# Side-chain replacements in a minibinder against a Streptomyces resolvase

Target, the N-terminal domain of a Streptomyces resolvase: MLLGYCRTSTADQNPDHQIDALLRNGVDRDNIHVDGASGAKASRPKLDLVMQLMREGDTLKVTRLDRLSRSVLHLVTLGADLRERGIGLHVIEQGIDTTTPPKLTPDQAELTQQLYGAREKTVQQIADMLNVPRFTVYGHLDRDKTVPRQPKKTAAAKP

Starting design, a 94-residue minibinder: HESREERRERRERNRREIEEFMERLVDRLERLSEEHTDERSQRILFRAPKMLSFLAHLLIRILGDFEDPEEYRRNFEEAKEAIEERIERFEREL

Backbone model:
Amino acid sequence: MLLGYCRTSTADQNPDHQIDALLRNGVDRDNIHVDGASGAKASRPKLDLVMQLMREGDTLKVTRLDRLSRSVLHLVTLGADLRERGIGLHVIEQGIDTTTPPKLTPDQAELTQQLYGAREKTVQQIADMLNVPRFTVYGHLDRDKTVPRQPKKTAAAKP
Amino acid sequence: HESREERRERRERNRREIEEFMERLVDRLERLSEEHTDERSQRILFRAPKMLSFLAHLLIRILGDFEDPEEYRRNFEEAKEAIEERIERFEREL
Repeated sequence: MLLGYCRTSTADQNPDHQIDALLRNGVDRDNIHVDGASGAKASRPKLDLVMQLMREGDTLKVTRLDRLSRSVLHLVTLGADLRERGIGLHVIEQGIDTTTPPKLTPDQAELTQQLYGAREKTVQQIADMLNVPRFTVYGHLDRDKTVPRQPKKTAAAKP
Repeated sequence: HESREERRERRERNRREIEEFMERLVDRLERLSEEHTDERSQRILFRAPKMLSFLAHLLIRILGDFEDPEEYRRNFEEAKEAIEERIERFEREL
């Protein structure tokens, strides 16, 4: 399911641009939730509601990250929570779509999974081959598609 | 008054710093993976680098635009603390 979130600011209290962008990106109007910019309210009850409504496989859509928060700490916390719950994030105007992180080409991603899944290369070796960080390699792996691991501690003298 | 070239270099330096931090956390997780060979621990320890991949890409987009070095530094330090707390949660599940 696609859920949309809008927040008005003190500089732009009209959510119509955000709503229109969400509608164009496939979010049903009934699934668009709007928080006002009234400055007396510290909480965002509609964001809290959206976070409660979402389930694994859903995608949260916003036009810009600053609709969710201006705090980097809050964005990191929210991003980690979404990732752990299997919820996608699409930031329409900033080109962020975490449902398919595009750091490797499709051919590179397939090769990465093939080499790791067959236990032919370590993550470090694949990262070196592709000239990317190890966390990028991990981002493209599915552990369930790997050959079952032989214990690396086969040195028999496991402490 | 920052030139296009200077902006590109600043964004690249910030990106590299973020990547280096994330790679140090991957080091930590890979060491734990060597120490905890049971299937449950392996599933937990595999999820953490995938979360780091997501957060790294998010941070690079958020912090890449900061022009003020003090604002960049403050926000990056806060982000590091939040990410380290998440890694500690994974470790506690072991």

The site has two parts. One, around target P133, R134, F135 and Y138 and extending to R143, presents aromatic rings and positive charges to binder helices 1 and 2. The other, a largely nonpolar surface including target L65, V72, V76, A80 and I96, meets binder helices 2 and 4.

All structures and outcomes here are computed predictions, not measurements. Each mutant is made from and compared with the reference, the best design so far, initially the starting design. Replacements are always in the binder.

## 1. E23Y+E30I+N75L

With E23Y+E30I+N75L, computed binding goes down sharply. In the reference, binder E23 and E30 form salt bridges with target R134, and E23 also hydrogen-bonds to the target backbone at R134 and F135. Binder N75 rests against target V72. The mutant cannot be placed reliably, so its contacts are unknown, although losing this polar network is a plausible cause.

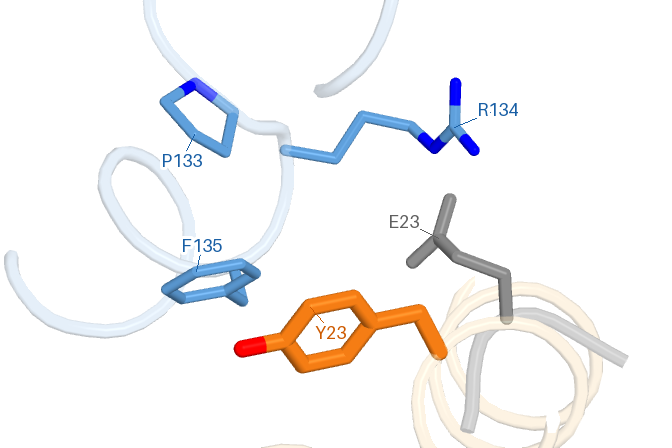
E23Y, with the old side chain in gray, the new one in orange, and target P133, R134 and F135 in blue. Each close-up shows one of several predicted models, with close polar atoms joined by dashes; the text follows the consensus of the predictions, so the two can differ.

## 2. R61F+A82F

R61F+A82F outperforms the starting design in silico and becomes the reference. Binder position 61 gives up a hydrogen bond to the backbone of target Q94, and its new ring lies against target L65, Q94 and I96. Binder A82 hardly reaches the target, whereas F82 covers target L73, V76, T77 and A80. Both rings probably bury more nonpolar surface, but their contributions cannot be separated.

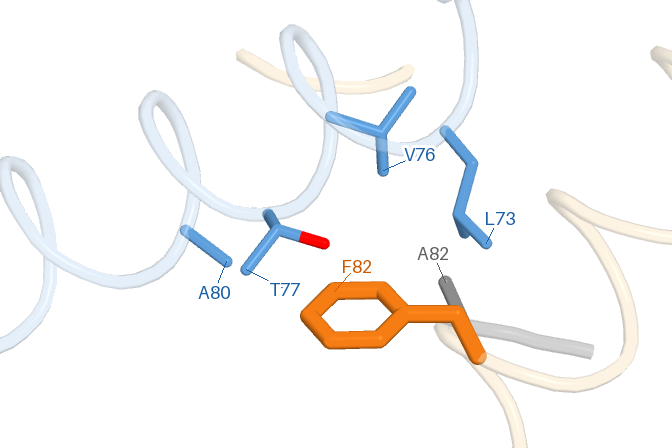
A82F with target L73, V76, T77 and A80.

## 3. V26Q+R86N

The modelled interaction gets much weaker with V26Q+R86N. Binder V26 fits against target R134, F135 and Y138, while the longer, polar glutamine keeps only Y138. Nearby, binder E23 loses its hydrogen bond to the backbone of target F135. R86N removes a salt bridge with target E84, so either replacement could be responsible.

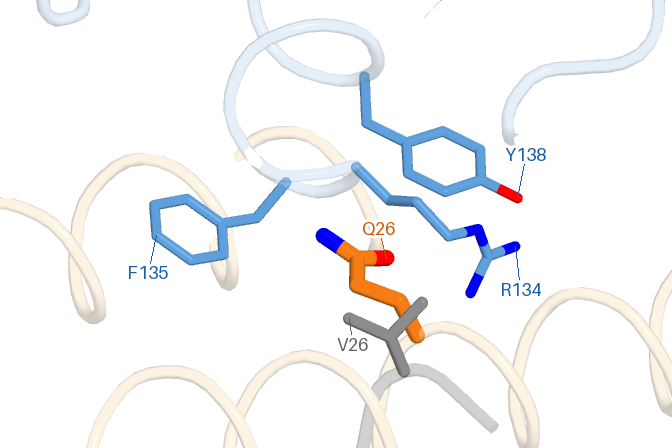
V26Q with target R134, F135 and Y138.

## 4. D27S+R43W

D27S+R43W leaves computed binding about the same and is not kept. Binder S27 holds target R134 by a hydrogen bond instead of a salt bridge, and binder W43 leans on target R143, which the old arginine only grazes. The changes may be minor or may offset each other.

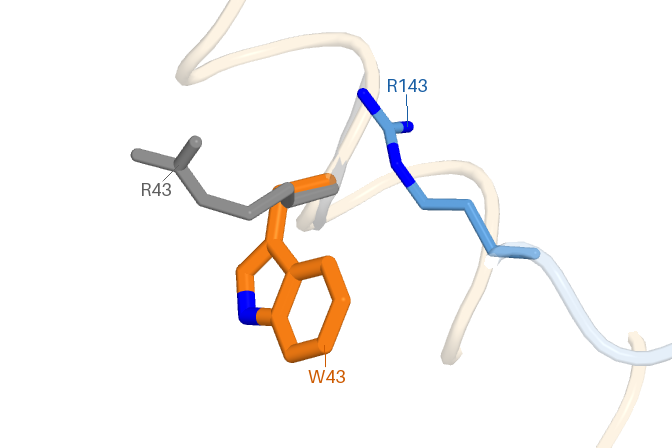
R43W beside target R143.

## 5. T37S+K50Q+A56F

In silico, T37S+K50Q+A56F roughly matches the reference, which stays. Binder Q50 removes a positive charge near target R83, retains the hydrogen bond to the target backbone at L141 and adds one at Y138. Binder position 56 touches target F135 with either side chain, and position 37 makes no lasting contact. Losses elsewhere, including the hydrogen bond from binder H57 to target T136, may cancel any gain.

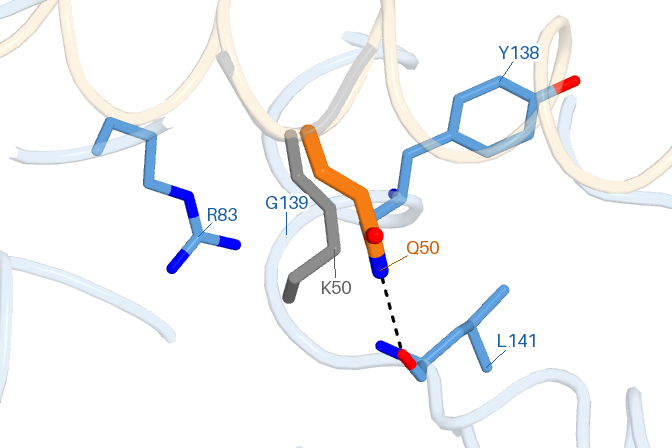
K50Q with target R83, Y138, G139 and L141.

## 6. P49L+A56F

Computed binding is essentially unchanged by P49L+A56F, and the reference stands. Binder L49 meets target Y138 and binder F56 meets target F135, as their smaller predecessors do. The added bulk finds no new partners, and binder E19 and E23 lose contact with target P133.

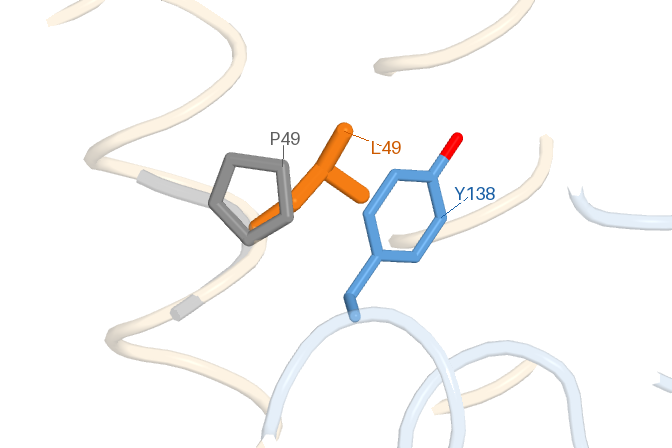
P49L beside target Y138.

## 7. E19Y+R86N

E19Y+R86N underperforms in silico. Binder Y19 keeps the glutamate's contacts with target P133 and F135, but binder N86 loses the salt bridge to target E84 and only brushes target A80. That loss, shared with mutant 3, is a plausible cause, although R86N is not tested alone.

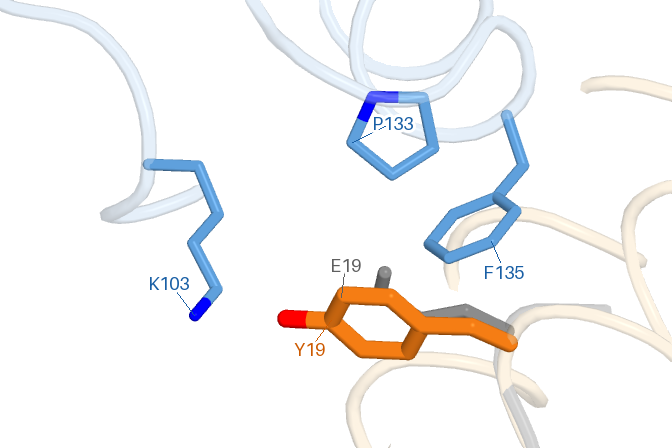
E19Y with target K103, P133 and F135.

## 8. F46R+A56Q+R86E

F46R+A56Q+R86E makes the modelled interaction far weaker. No dependable binding arrangement emerges, leaving only the old contacts as a guide. Binder F46 lies against target Y116, L141 and R143, binder A56 against target F135, and binder R86 pairs with target E84. In that arrangement, the replacements would bring like charges to target R143 and E84 and a polar amide to the F135 ring.

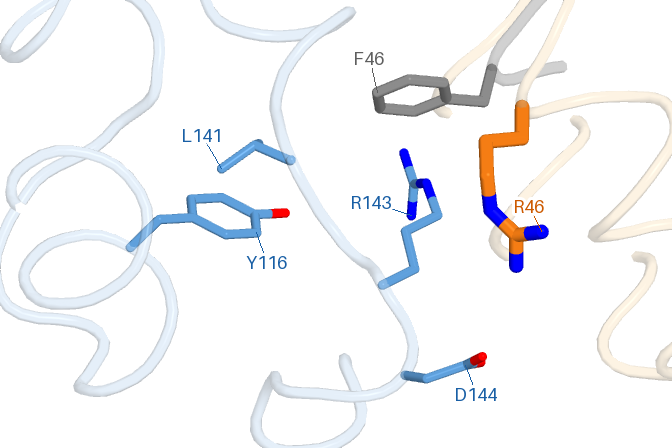
F46R with target Y116, L141, R143 and D144.

## 9. L59A+F61I

Computed binding goes down with L59A+F61I. Shortening binder L59 removes its contact with target V76. Binder I61 still reaches target I96 but not L65 or Q94, both of which the ring touches. Each replacement removes nonpolar bulk, probably leaving this surface less well covered.

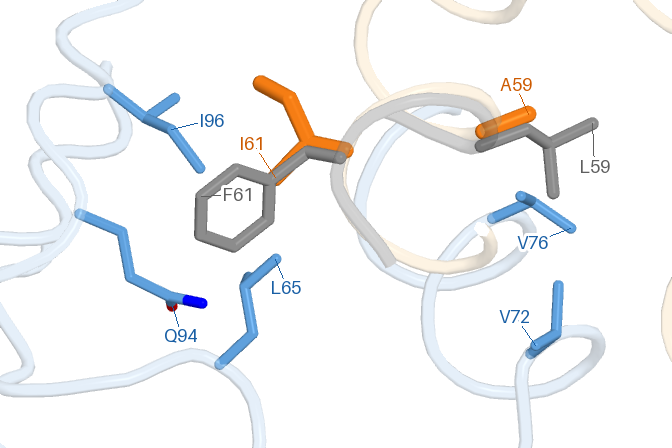
L59A+F61I with target L65, V72, V76, Q94 and I96.

## 10. D38L+F61W+E78I

D38L+F61W+E78I underperforms by a wide margin in silico. Binder L38 gains contact with target Q150, and binder I78 settles against target L73. Binder W61 keeps target Q94 and I96 but loses L65, and the salt bridge from binder E39 to target R143 disappears. The larger ring may fit poorly, though removing two acidic side chains may also matter.

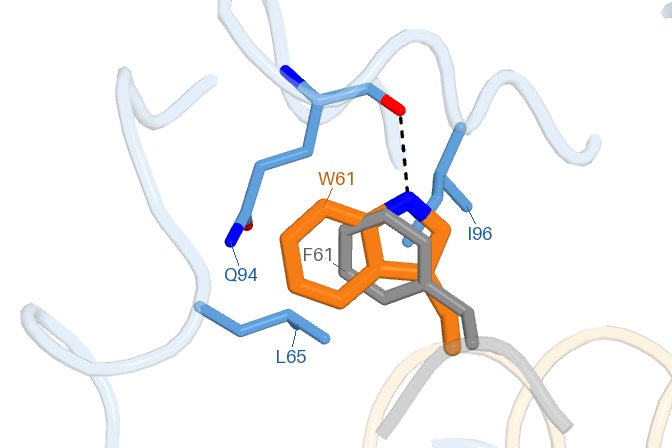
F61W with target L65, Q94 and I96.

## 11. T37P+P49F+N75D

The modelled interaction gets stronger with T37P+P49F+N75D, which joins R61F+A82F in the new reference. Binder N75 simply touches target V72, whereas D75 also contacts target L73 and hydrogen-bonds to its backbone and to target S71. A carboxylate suits the exposed backbone amides at the start of a helix, which may explain the gain. Binder F49 stays on target Y138 and binder P37 has no stable partner, but either could contribute.

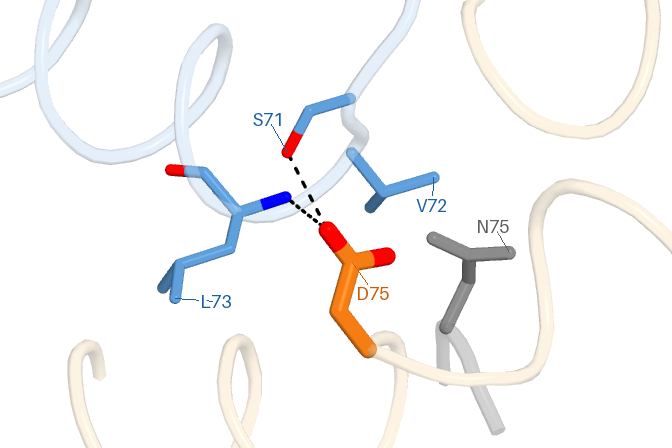
N75D with target S71, V72 and L73.

## 12. A56L+I62L+I83E

A56L+I62L+I83E sends computed binding steeply down. Binder L56 retains target F135, and binder L62 retains target V72 and L75. Binder E83, however, scarcely reaches target V76, which the isoleucine sits against. A charge beside this nonpolar patch is probably costly. Across the interface, binder E23 also loses part of its hold on target R134 and F135.

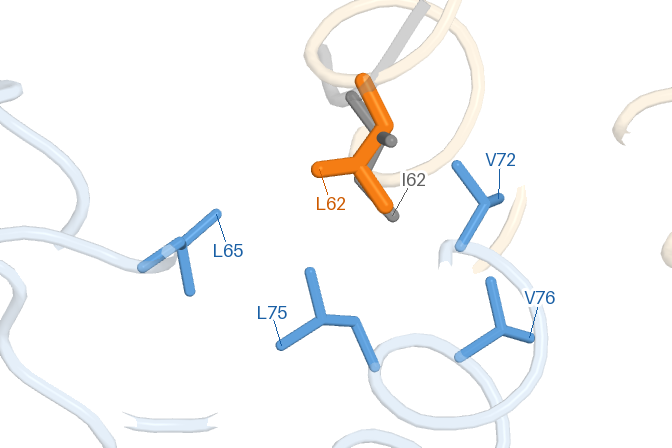
I62L with target L65, V72, L75 and V76.

## 13. V26H+A79L

In silico, V26H+A79L greatly underperforms the reference. Locally, contacts increase: binder H26 adds target Y138, and binder L79 presses on target V72, L73 and V76, which alanine only skims. However, binder E19 and E23 lose contact with target P133. The larger side chains may push helix 1 out of its close fit.

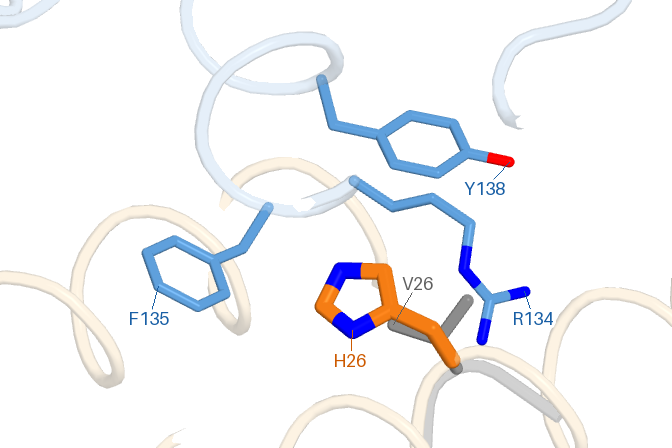
V26H with target R134, F135 and Y138.

## 14. E30Q+F54M+D75V

The modelled interaction weakens with E30Q+F54M+D75V. Binder Q30 hydrogen-bonds to target R134 and Y138 but forms no salt bridge, and binder M54 keeps the ring's partners, target G79, R83 and T98. Binder V75 touches only target V72, losing the hydrogen bonds to target S71 and L73. This fits a useful role for the aspartate without isolating it.

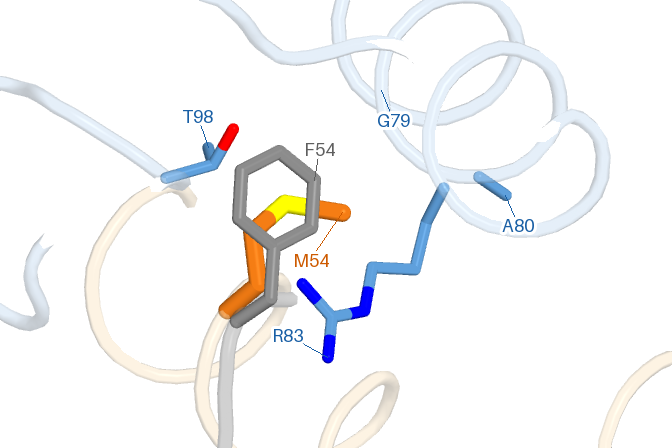
F54M with target G79, A80, R83 and T98.

## 15. E30K+K50M+L59I

Computed binding falls a long way with E30K+K50M+L59I. Binder K30 loses target R134 and Y138. Binder M50, whose side chain cannot donate hydrogen bonds to the target backbone at G139 and L141, lies against target R83 and K103 instead. Binder position 59 remains marginal. The whole binder shifts, so the loss is hard to assign to one replacement.

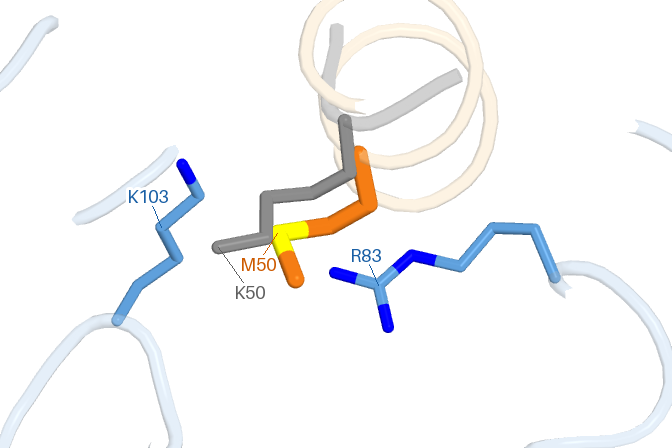
K50M with target R83 and K103, the old binder superimposed on the new pose.

## 16. E30Y+F46V

E30Y+F46V gives a much weaker modelled interaction. Binder Y30 keeps a hydrogen bond to target Y138 but loses target R134. Binder F46 spans target L141, D142 and R143, while valine reaches only R143, and binder E39 loses its salt bridge to that arginine. As in mutant 8, removing the ring at position 46 may be costly.

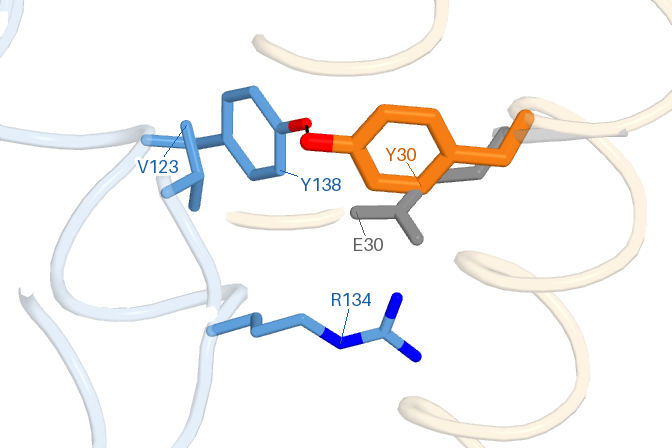
E30Y with target V123, R134 and Y138.

## 17. E30R+E39L+D65N

E30R+E39L+D65N performs about as well as the reference in silico and is not kept. The salt bridges from binder E30 and E39 to target R134 and R143 vanish, as does the hydrogen bond from binder D65 to target Q94. Binder R30 puts a like charge near target R134 and reaches target P159. The contacts do not readily explain this tolerance, which argues against blaming position 30 alone for earlier losses.

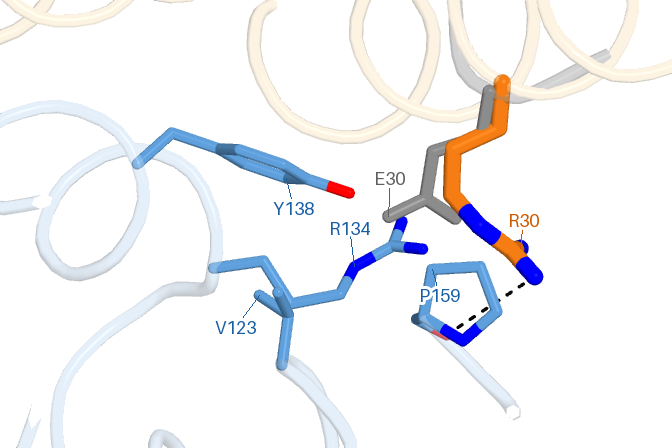
E30R with target V123, R134, Y138 and P159.

## 18. F49H+I83A

Computed binding holds roughly steady with F49H+I83A, and the reference stays. Binder H49 rests on target Y138 as phenylalanine does. Binder A83 loses target V76, but binder L58 picks it up. If position 83 contributes to the loss in mutant 12, the added glutamate is therefore a likelier cause than the missing isoleucine.

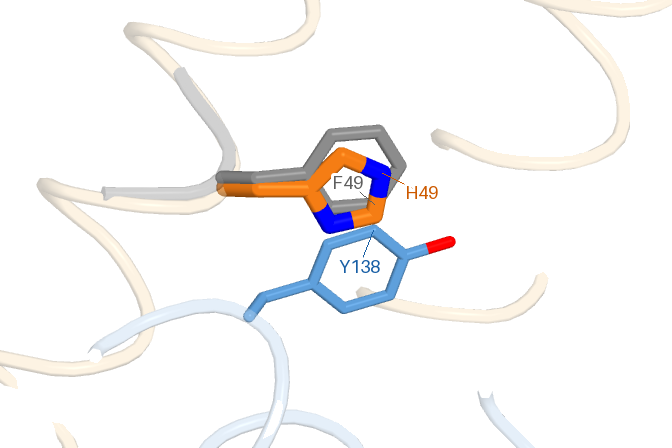
F49H beside target Y138.

## Final design

The best design overall is mutant 11, which differs from the start by T37P+P49F+R61F+N75D+A82F: HESREERRERRERNRREIEEFMERLVDRLERLSEEHPDERSQRILFRAFKMLSFLAHLLIFILGDFEDPEEYRRDFEEAKEFIEERIERFEREL

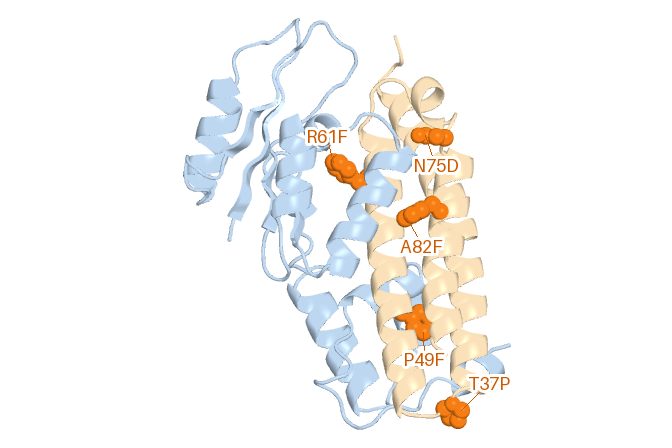
The final complex, with the target in pale blue, the binder in pale orange and side chains that differ from the start as orange spheres.

## What the target wants from a binder

On the nonpolar surface, the predictions favor phenylalanine at binder position 61, against target L65 and I96, and at position 82, across target L73, V76, T77 and A80. They also favor aspartate at binder position 75, hydrogen-bonded to target S71 and the L73 backbone. Because the replacements come in groups, each single-position preference is an inference.

Around target R134 and F135, the favored designs keep the salt bridge and hydrogen bonds of binder E23, with a compact, nonpolar V26 beside it. They also keep a ring at binder position 46 against target L141 and R143, and a hydrogen-bond donor at position 50 for the target backbone. Binder positions 27, 39, 43 and 49 appear more tolerant, and not every salt bridge is needed.

The predictions disfavor designs with a larger polar residue at binder position 26, a negative charge at 83, isoleucine or tryptophan at 61, or loss of binder F46. Replacing binder L59 or R86 also warrants caution. Extra local contact is not enough, especially when binder helix 1 loses part of its fit against target P133, R134 and F135.